The target is large ribosomal subunit protein uL11 from Polyphaga, possibly a single domain of it.

Target sequence: MPPKFDPTEIKYVYMRCVGGEVGATSSLAPKIGPLGLSPKKVGDDIAKGTADWKGLKITVQLKIQNRQATISVVPSASSLIIRALKEPPRDRKKQKNIKHTGNITFDEIIAIARQMRPRSMAKQLSGTVKEVLGTAQSVGCTIDGKAAHDVIDEVNEGTIEVPDE

Starting minibinder: PSIPALELQVRLLRMKLAVLFRQLRAVDAADRGGDPALERRRLELREQQVDTREEIFDVRGMIKMKMAEEAQ

Modelled complex:
């Protein structure tokens, strides 16, 4: 059966990139070339569609239909955490690896977890909250002045209440 | 990719996280403070952890989408 594009068929491709940057064509071509898309044009579209996230690693969703790609930003847990820290702008050319020492509130963690629910296999919001806290631990920030692992323990013990939704 | 293949990918990524965690503990045990090479290594490992955790979110999102497609 010859391969044909069904103009009503929708395909999703996810990839990580740094916001506002044109990704290498070689990393795009294997994912989108067989779908009939120009890696150069898609790379340019990604850079334009992610300008609000300049300098942050994010996930982009490519909704591919009828040989056209629609670019959507899927905010990553880490990028949402880092934006919530409200750190001063940084020059990645001067500092390759950025140290994050700020603090975020537990209410902000809950808000981020709600956004991450579609990409979490946890059955309840509290499970997704713990996944987000794990990311905050790796980022290096504190939650209400506490280490993320201590906050995870408090969630497990029921000392901190997490809404059902 | 199939749902079993995506689930395998999540398992491999979680193993990578365990390795990164052990490497961070080794850096912390060796660091008496003020060693720029160890601080640089710590930040590199944390960034790798963040990337790996985000990759797990992405793959789990794909699993959920494929489960929804197969349910129709």
């Amino acid at each position: 059966m010859p391969p044909k594009f069904d103009p009503t068929e929708i395909k999703y491709v996810y990839m990580r990139c740094v916001g506002g940057e044109v990704g290498a064509t070689s990393s795009l071509a294997p994912k989108i070339g067989p779908l009939g898309l120009s890696p150069k044009k898609v790379g340019d579209d990604i850079a334009k569609g992610t300008a609000d996230w300049k300098g942050l690693k994010i996930t982009v969703q490519l909704k591919i239909q009828n040989r056209q790609a629609t670019i959507s930003v899927v905010p990553s847990a880490s990028s949402l955490i880092i934006r919530a820290l409200k750190e001063p702008p940084r020059d990645r050319k001067k500092q390759k690896n950025i140290k994050h020492t700020g603090n975020i509130t537990f209410d902000e963690i809950i808000a981020i977890a709600r956004q991450m629910r579609p990409r979490s296999m946890a059955k309840q919001l509290s499970g997704t909250v713990k996944e987000v806290l794990g990311t905050a631990q790796s980022v290096g920030c504190t939650i209400d002045g506490k280490a993320a692992h201590d906050v995870i323990d408090e969630v497990n013990e029921g000392t901190i209440e997490v809404p059902d939704e | 990719p199939s749902i079993p293949a995506l689930e395998l990918q999540v398992r491999l990524l979680r193993m990578k996280l365990a390795v990164l965690f052990r490497q961070l503990r080794a850096v912390d045990a060796a660091d008496r403070g003020g060693d720029p090479a160890l601080e640089r290594r710590r930040l590199e490992l944390r960034e790798q952890q963040v990337d790996t955790r985000e990759e797990i979110f992405d793959v789990r999102g794909m699993i959920k989408m494929k489960m929804a497609e197969e349910a129709q």

Every structure and outcome here is a computed prediction, not a laboratory measurement.

Round 1 tries E47K, and the prediction is that binding is sharply down. The binder's E47 forms a salt bridge with the target's R92 and a hydrogen bond to its N97. With lysine, the binder cannot be placed reliably, plausibly because a positive charge now faces a basic patch.

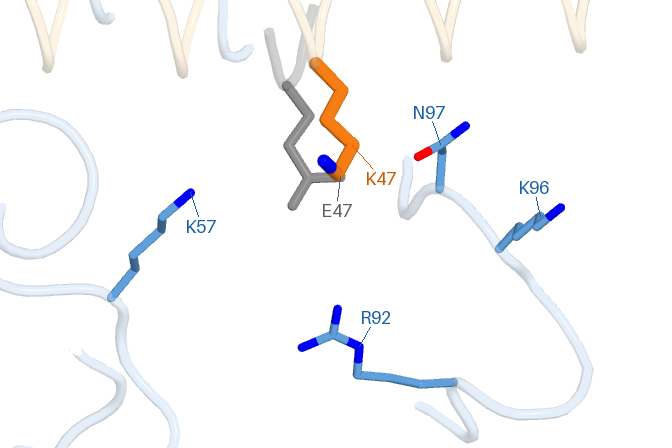
E47K beside target K57, R92, K96 and N97, with the old side chain gray, the new one orange and target residues blue. In every panel, a dashed line is a polar contact in that particular model; the text follows the consensus of the predictions, so the two can differ.

In round 2, the affinity of E47Q/K64Y is estimated to be far below that of the starting design. Glutamine removes the charge at 47, while tyrosine replaces a lysine that hydrogen-bonds to the backbone of target R117 and S120 and lies against P118 and M121. The binding mode becomes uncertain, and either mutation could be responsible.

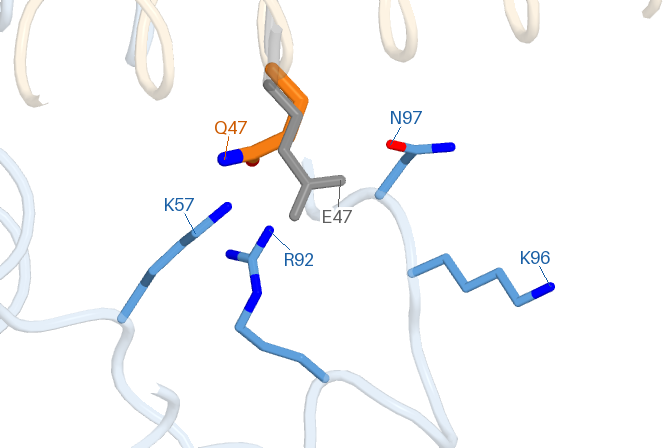
E47Q with target K57, R92, K96 and N97.

What E54Y/D58T does to predicted binding in round 3 is reduce it greatly. E54 nestles among target R16, S76, A77 and S78, accepting backbone hydrogen bonds from the last two. D58 bonds to target T59 and pairs with R119. No dependable complex emerges without these acids, though their separate roles are unresolved.

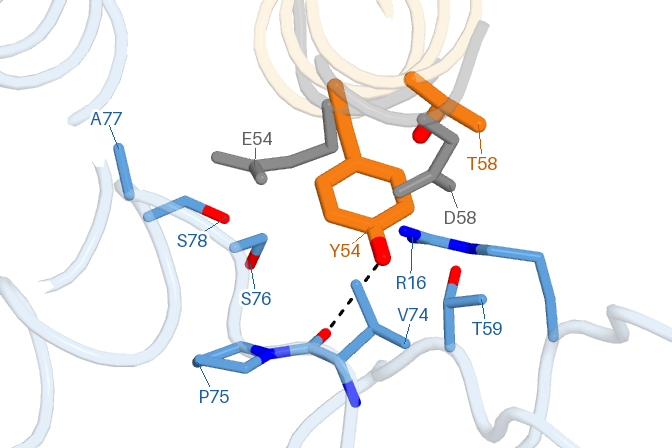
E54Y/D58T with target R16, T59 and V74 through S78.

For R60H, the round 4 call is that modelled binding is up. Arginine touches target M121 and forms a salt bridge with E131, whereas histidine keeps only the M121 contact. The contacts do not explain the gain, but that salt bridge appears dispensable. R60H is carried forward.

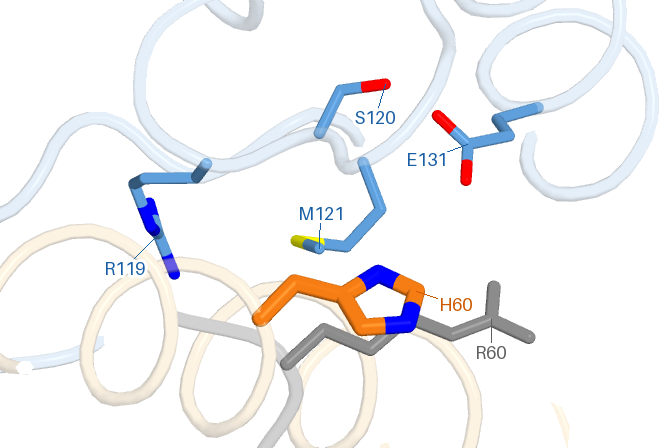
R60H with target R119, S120, M121 and E131.

Round 5 tests G61L, whose estimated affinity is close to that of the best design so far. Glycine only grazes target P118 and R119, while leucine settles against Y14 and R119. The binder's D58 loses its salt bridge to R119, which may cancel the added packing. Glycine stays.

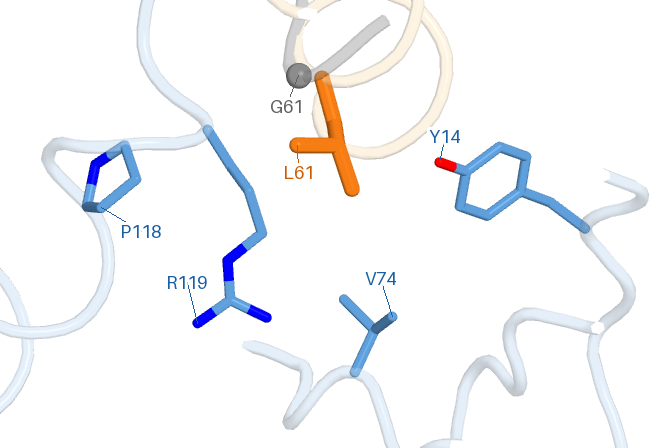
G61L with target Y14, V74, P118 and R119.

In round 6, F57M/M62Y reduces predicted binding. The binder's F57 ring rests against target A77, M116, R119 and E131, and methionine retains only M116 and R119. At 62, tyrosine trades contact with target Y14 for a faint brush with Y12. Packing thins at both sites, and the pair is dropped.

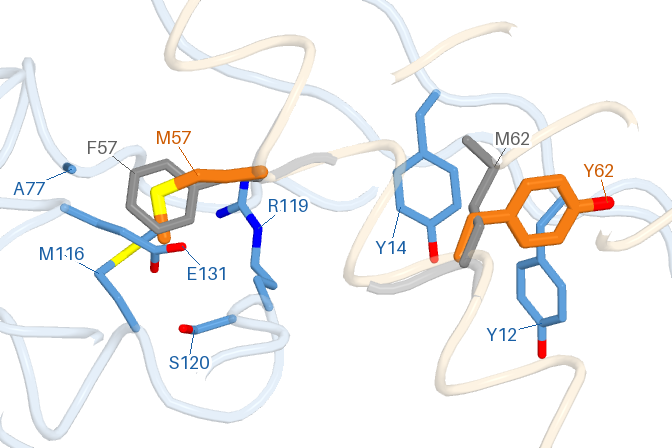
F57M/M62Y with target Y12, Y14, A77, M116, R119, S120 and E131.

Round 7 brings F57A/M67I, and computed binding is down. Alanine scarcely reaches target M116 and R119, and isoleucine fails to keep the hold that M67 has on target M121. Vacating the ring's space is a likely cost, but the change at 67 may contribute too.

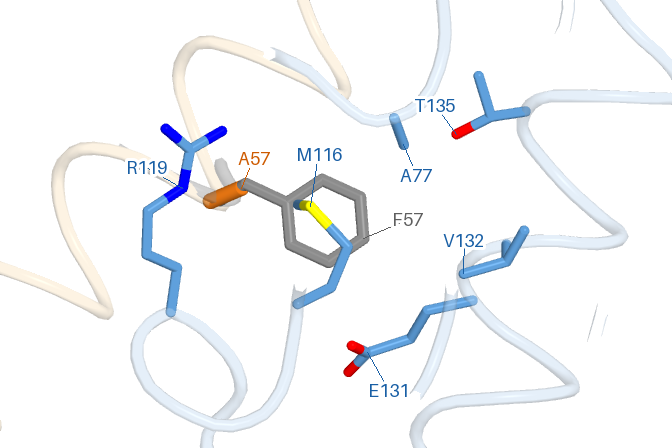
F57A with target A77, M116, R119, E131, V132 and T135.

In round 8, D51Q is estimated to bind about as tightly as the best design so far. A hydrogen bond to target R16 replaces salt bridges to R16 and K57, and the binder's E47 also loses its links to R92 and N97. A neutral polar group seems adequate here despite those losses, but it is not adopted.

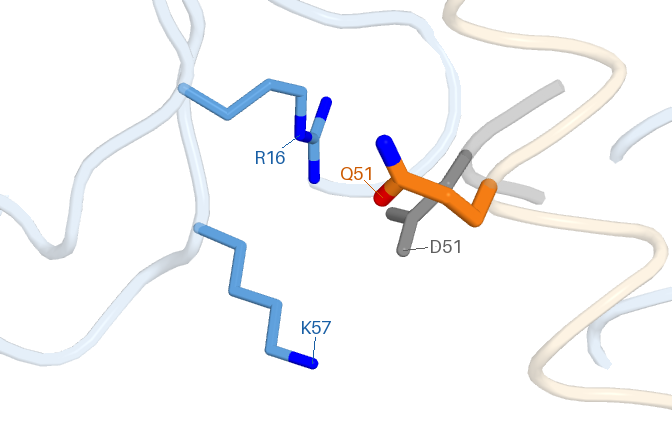
D51Q with target R16 and K57.

The predicted effect of L43D/M65Y in round 9 is weaker binding. Leucine leans on target N97 and K99, which aspartate hardly reaches, and the binder's E47 loses its hydrogen bond to N97. Tyrosine at 65 preserves methionine's contact with target Y12. Suspicion therefore falls on L43D, although it is not tested alone.

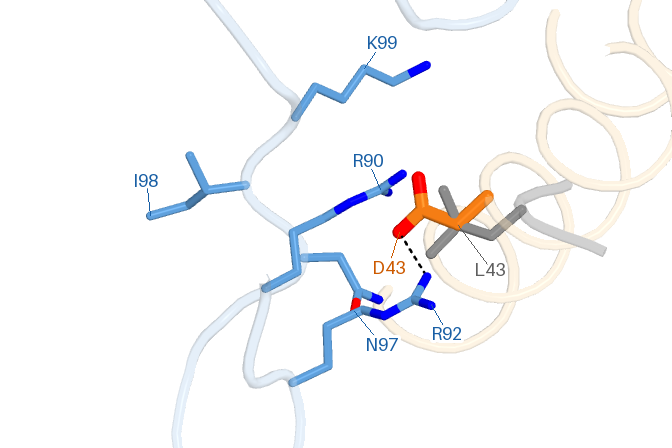
L43D with target R90, R92, N97, I98 and K99.

The call for F57L in round 10 is that predicted binding is steeply down. Leucine makes only glancing contact with target A77, M116, R119 and E131. Elsewhere, binder E47 loses a salt bridge to target K57, and binder M62 parts from Y14. This single mutation suggests that hydrophobicity is not enough at 57, and that the broad, flat ring helps seat the helix.

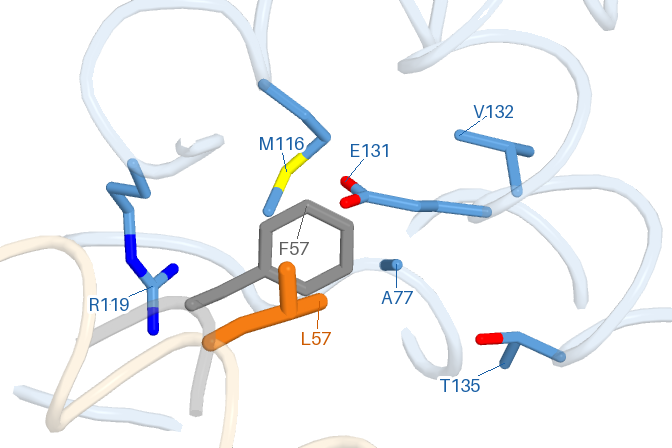
F57L with target A77, M116, R119, E131, V132 and T135.

Round 11 combines F57N/G61Y, with estimated affinity lower than that of the best design so far. Of the ring's target partners, asparagine keeps only M116. Tyrosine adds contact with target Y14 and R119, while binder I63 separates from M121. The new packing at 61 apparently cannot make up for the losses.

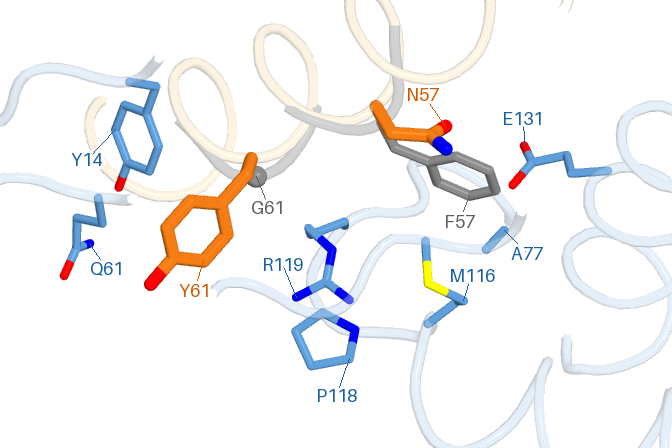
F57N/G61Y with target Y14, Q61, A77, M116, P118, R119 and E131.

What M62V does to modelled binding in round 12 is essentially nothing. Valine meets target Y14 as methionine does, so a smaller hydrophobic side chain seems sufficient. Methionine is retained.

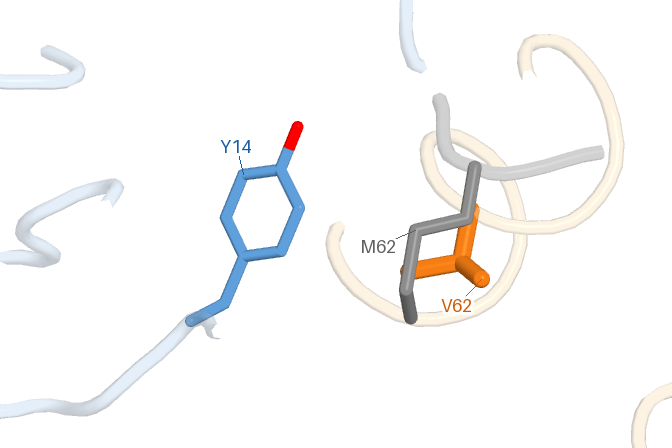
M62V with target Y14.

For R53S/G61W in round 13, predicted binding is down. R53 lies along target G134 and T135, hydrogen-bonding to the G134 backbone and to S138, whereas serine just skims T135. Tryptophan gains a hydrogen bond to target Y14 and rests against Y14, P118 and R119. Losing arginine's reach is the likelier cause, though a cost from tryptophan's bulk cannot be excluded.

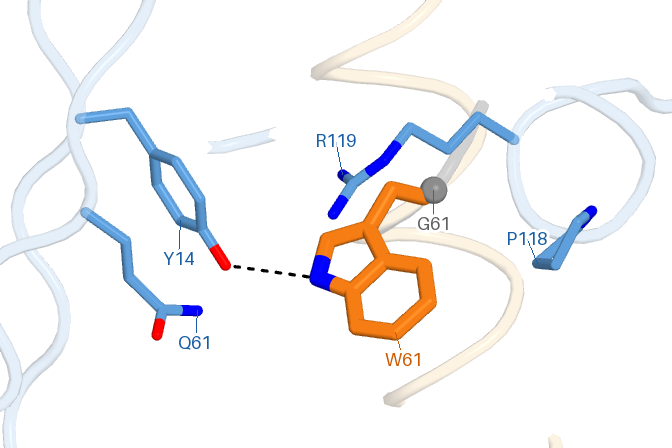
G61W with target Y14, Q61, P118 and R119.

Round 14 takes M62Y alone, and its estimated affinity is near that of the best design so far. Tyrosine finds no lasting target partner in place of Y14, and binder E47 loses its salt bridge to R92. Tolerance of this change points to F57M as the main liability in round 6. M62 stays.

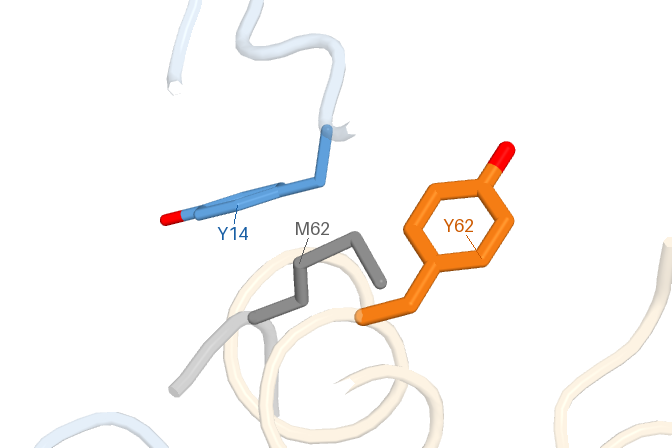
M62Y with target Y14.

In round 15, H60Y does little to predicted binding. Tyrosine keeps histidine's contact with target M121 and adds S120. Either ring seems to suit this loop, and histidine remains.

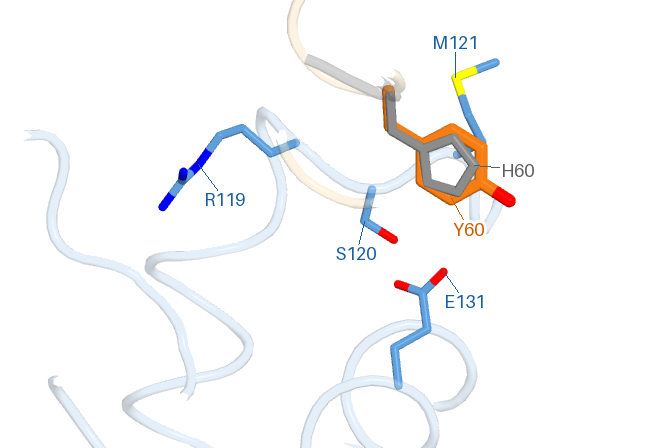
H60Y with target R119, S120, M121 and E131.

The round 16 call, for E47D/E54D, is that computed binding is up. Both acids become one carbon shorter. D47 gives up salt bridges to target K57 and R92, but rests against N97 and still hydrogen-bonds to it. D54 lets go of target A77, keeps hydrogen bonds to the backbone and side chain of S78, and gains a salt bridge to R16. That pairing may explain the gain, and shorter side chains have less flexibility to lose on binding, but neither mutation is isolated. Both are carried forward alongside R60H.

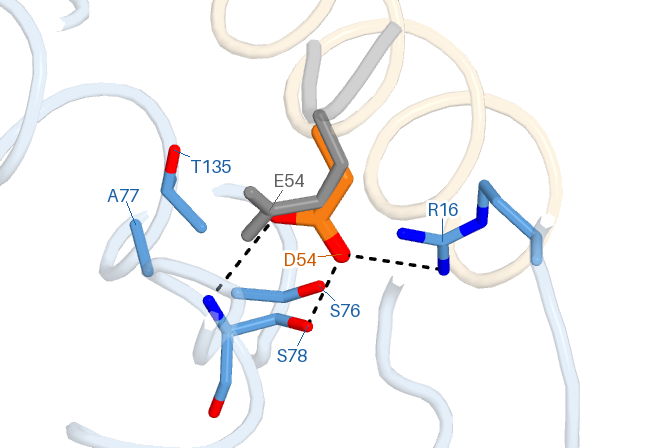
E54D with target R16, S76, A77, S78 and T135.

Round 17 tries E44Y, whose affinity is estimated to be similar to that of the best design so far. Glutamate and tyrosine each merely graze target N97, suggesting that this position is peripheral. The mutation is not kept.

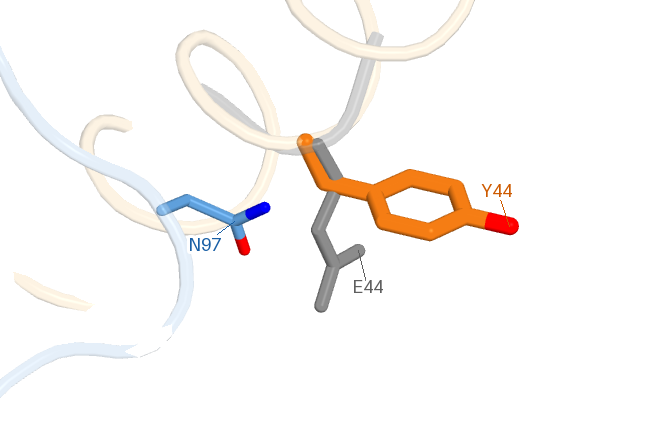
E44Y with target N97.

In round 18, M65Q leaves predicted binding essentially unchanged. Nonpolar contact with target Y12 gives way to a hydrogen bond with Y14, apparently an even trade. Methionine stays.

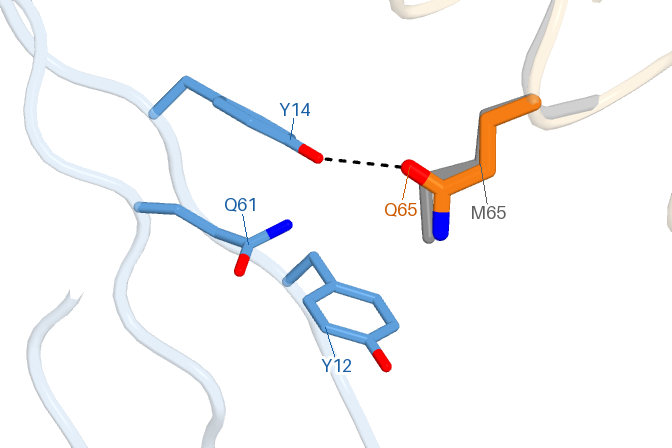
M65Q with target Y12, Y14 and Q61.

For D54L in round 19, modelled binding is far down. Leucine fits against target R16, K57 and S76, but can neither pair with R16 nor hydrogen-bond to S78. Farther away, binder E39 loses its salt bridge to K99, and D47 detaches from N97. The site probably needs a side chain that satisfies its polar groups, so aspartate is retained.

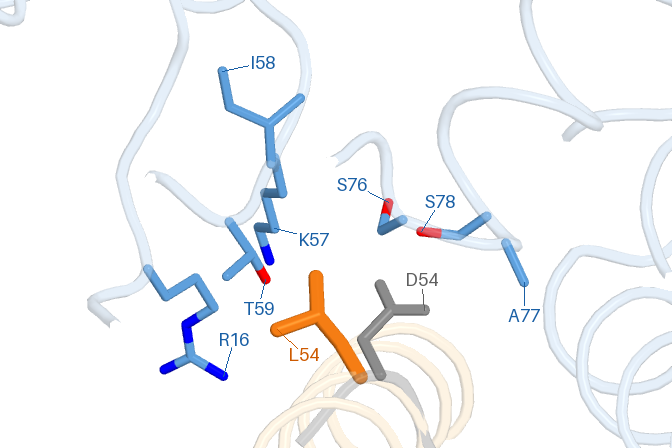
D54L with target R16, K57, I58, T59, S76, A77 and S78.

The best design overall is E47D/E54D/R60H, which has a confidently modelled interface and is predicted to bind far better than the start.

Final sequence: PSIPALELQVRLLRMKLAVLFRQLRAVDAADRGGDPALERRRLELRDQQVDTRDEIFDVHGMIKMKMAEEAQ

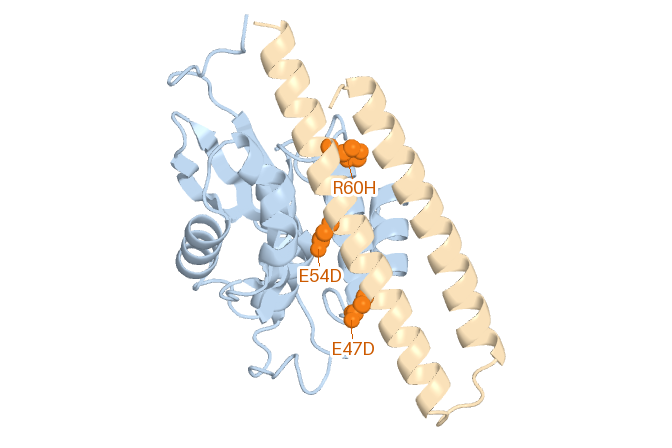
The final complex, with the target pale blue, the binder pale orange and side chains that differ from the start as orange spheres.

The predictions favor a binder whose second helix presents an acid at 54 to target R16 and S78, and phenylalanine at 57 to A77, M116, R119 and E131. They also favor an acid at 47, near target N97 and its basic neighbors, with aspartates at 47 and 54 together preferred to glutamates. At 60, histidine or tyrosine against target M121 does better than arginine.

Binder L43, R53, D58, K64 and M67 are worth keeping for their packing and hydrogen bonds, although each is changed only within a pair. Positions 44, 51, 61, 62 and 65 each tolerate a substitution without clear benefit. The predictions argue most directly against a positive charge at 47, a hydrophobic residue at 54 and a smaller replacement for the ring at 57.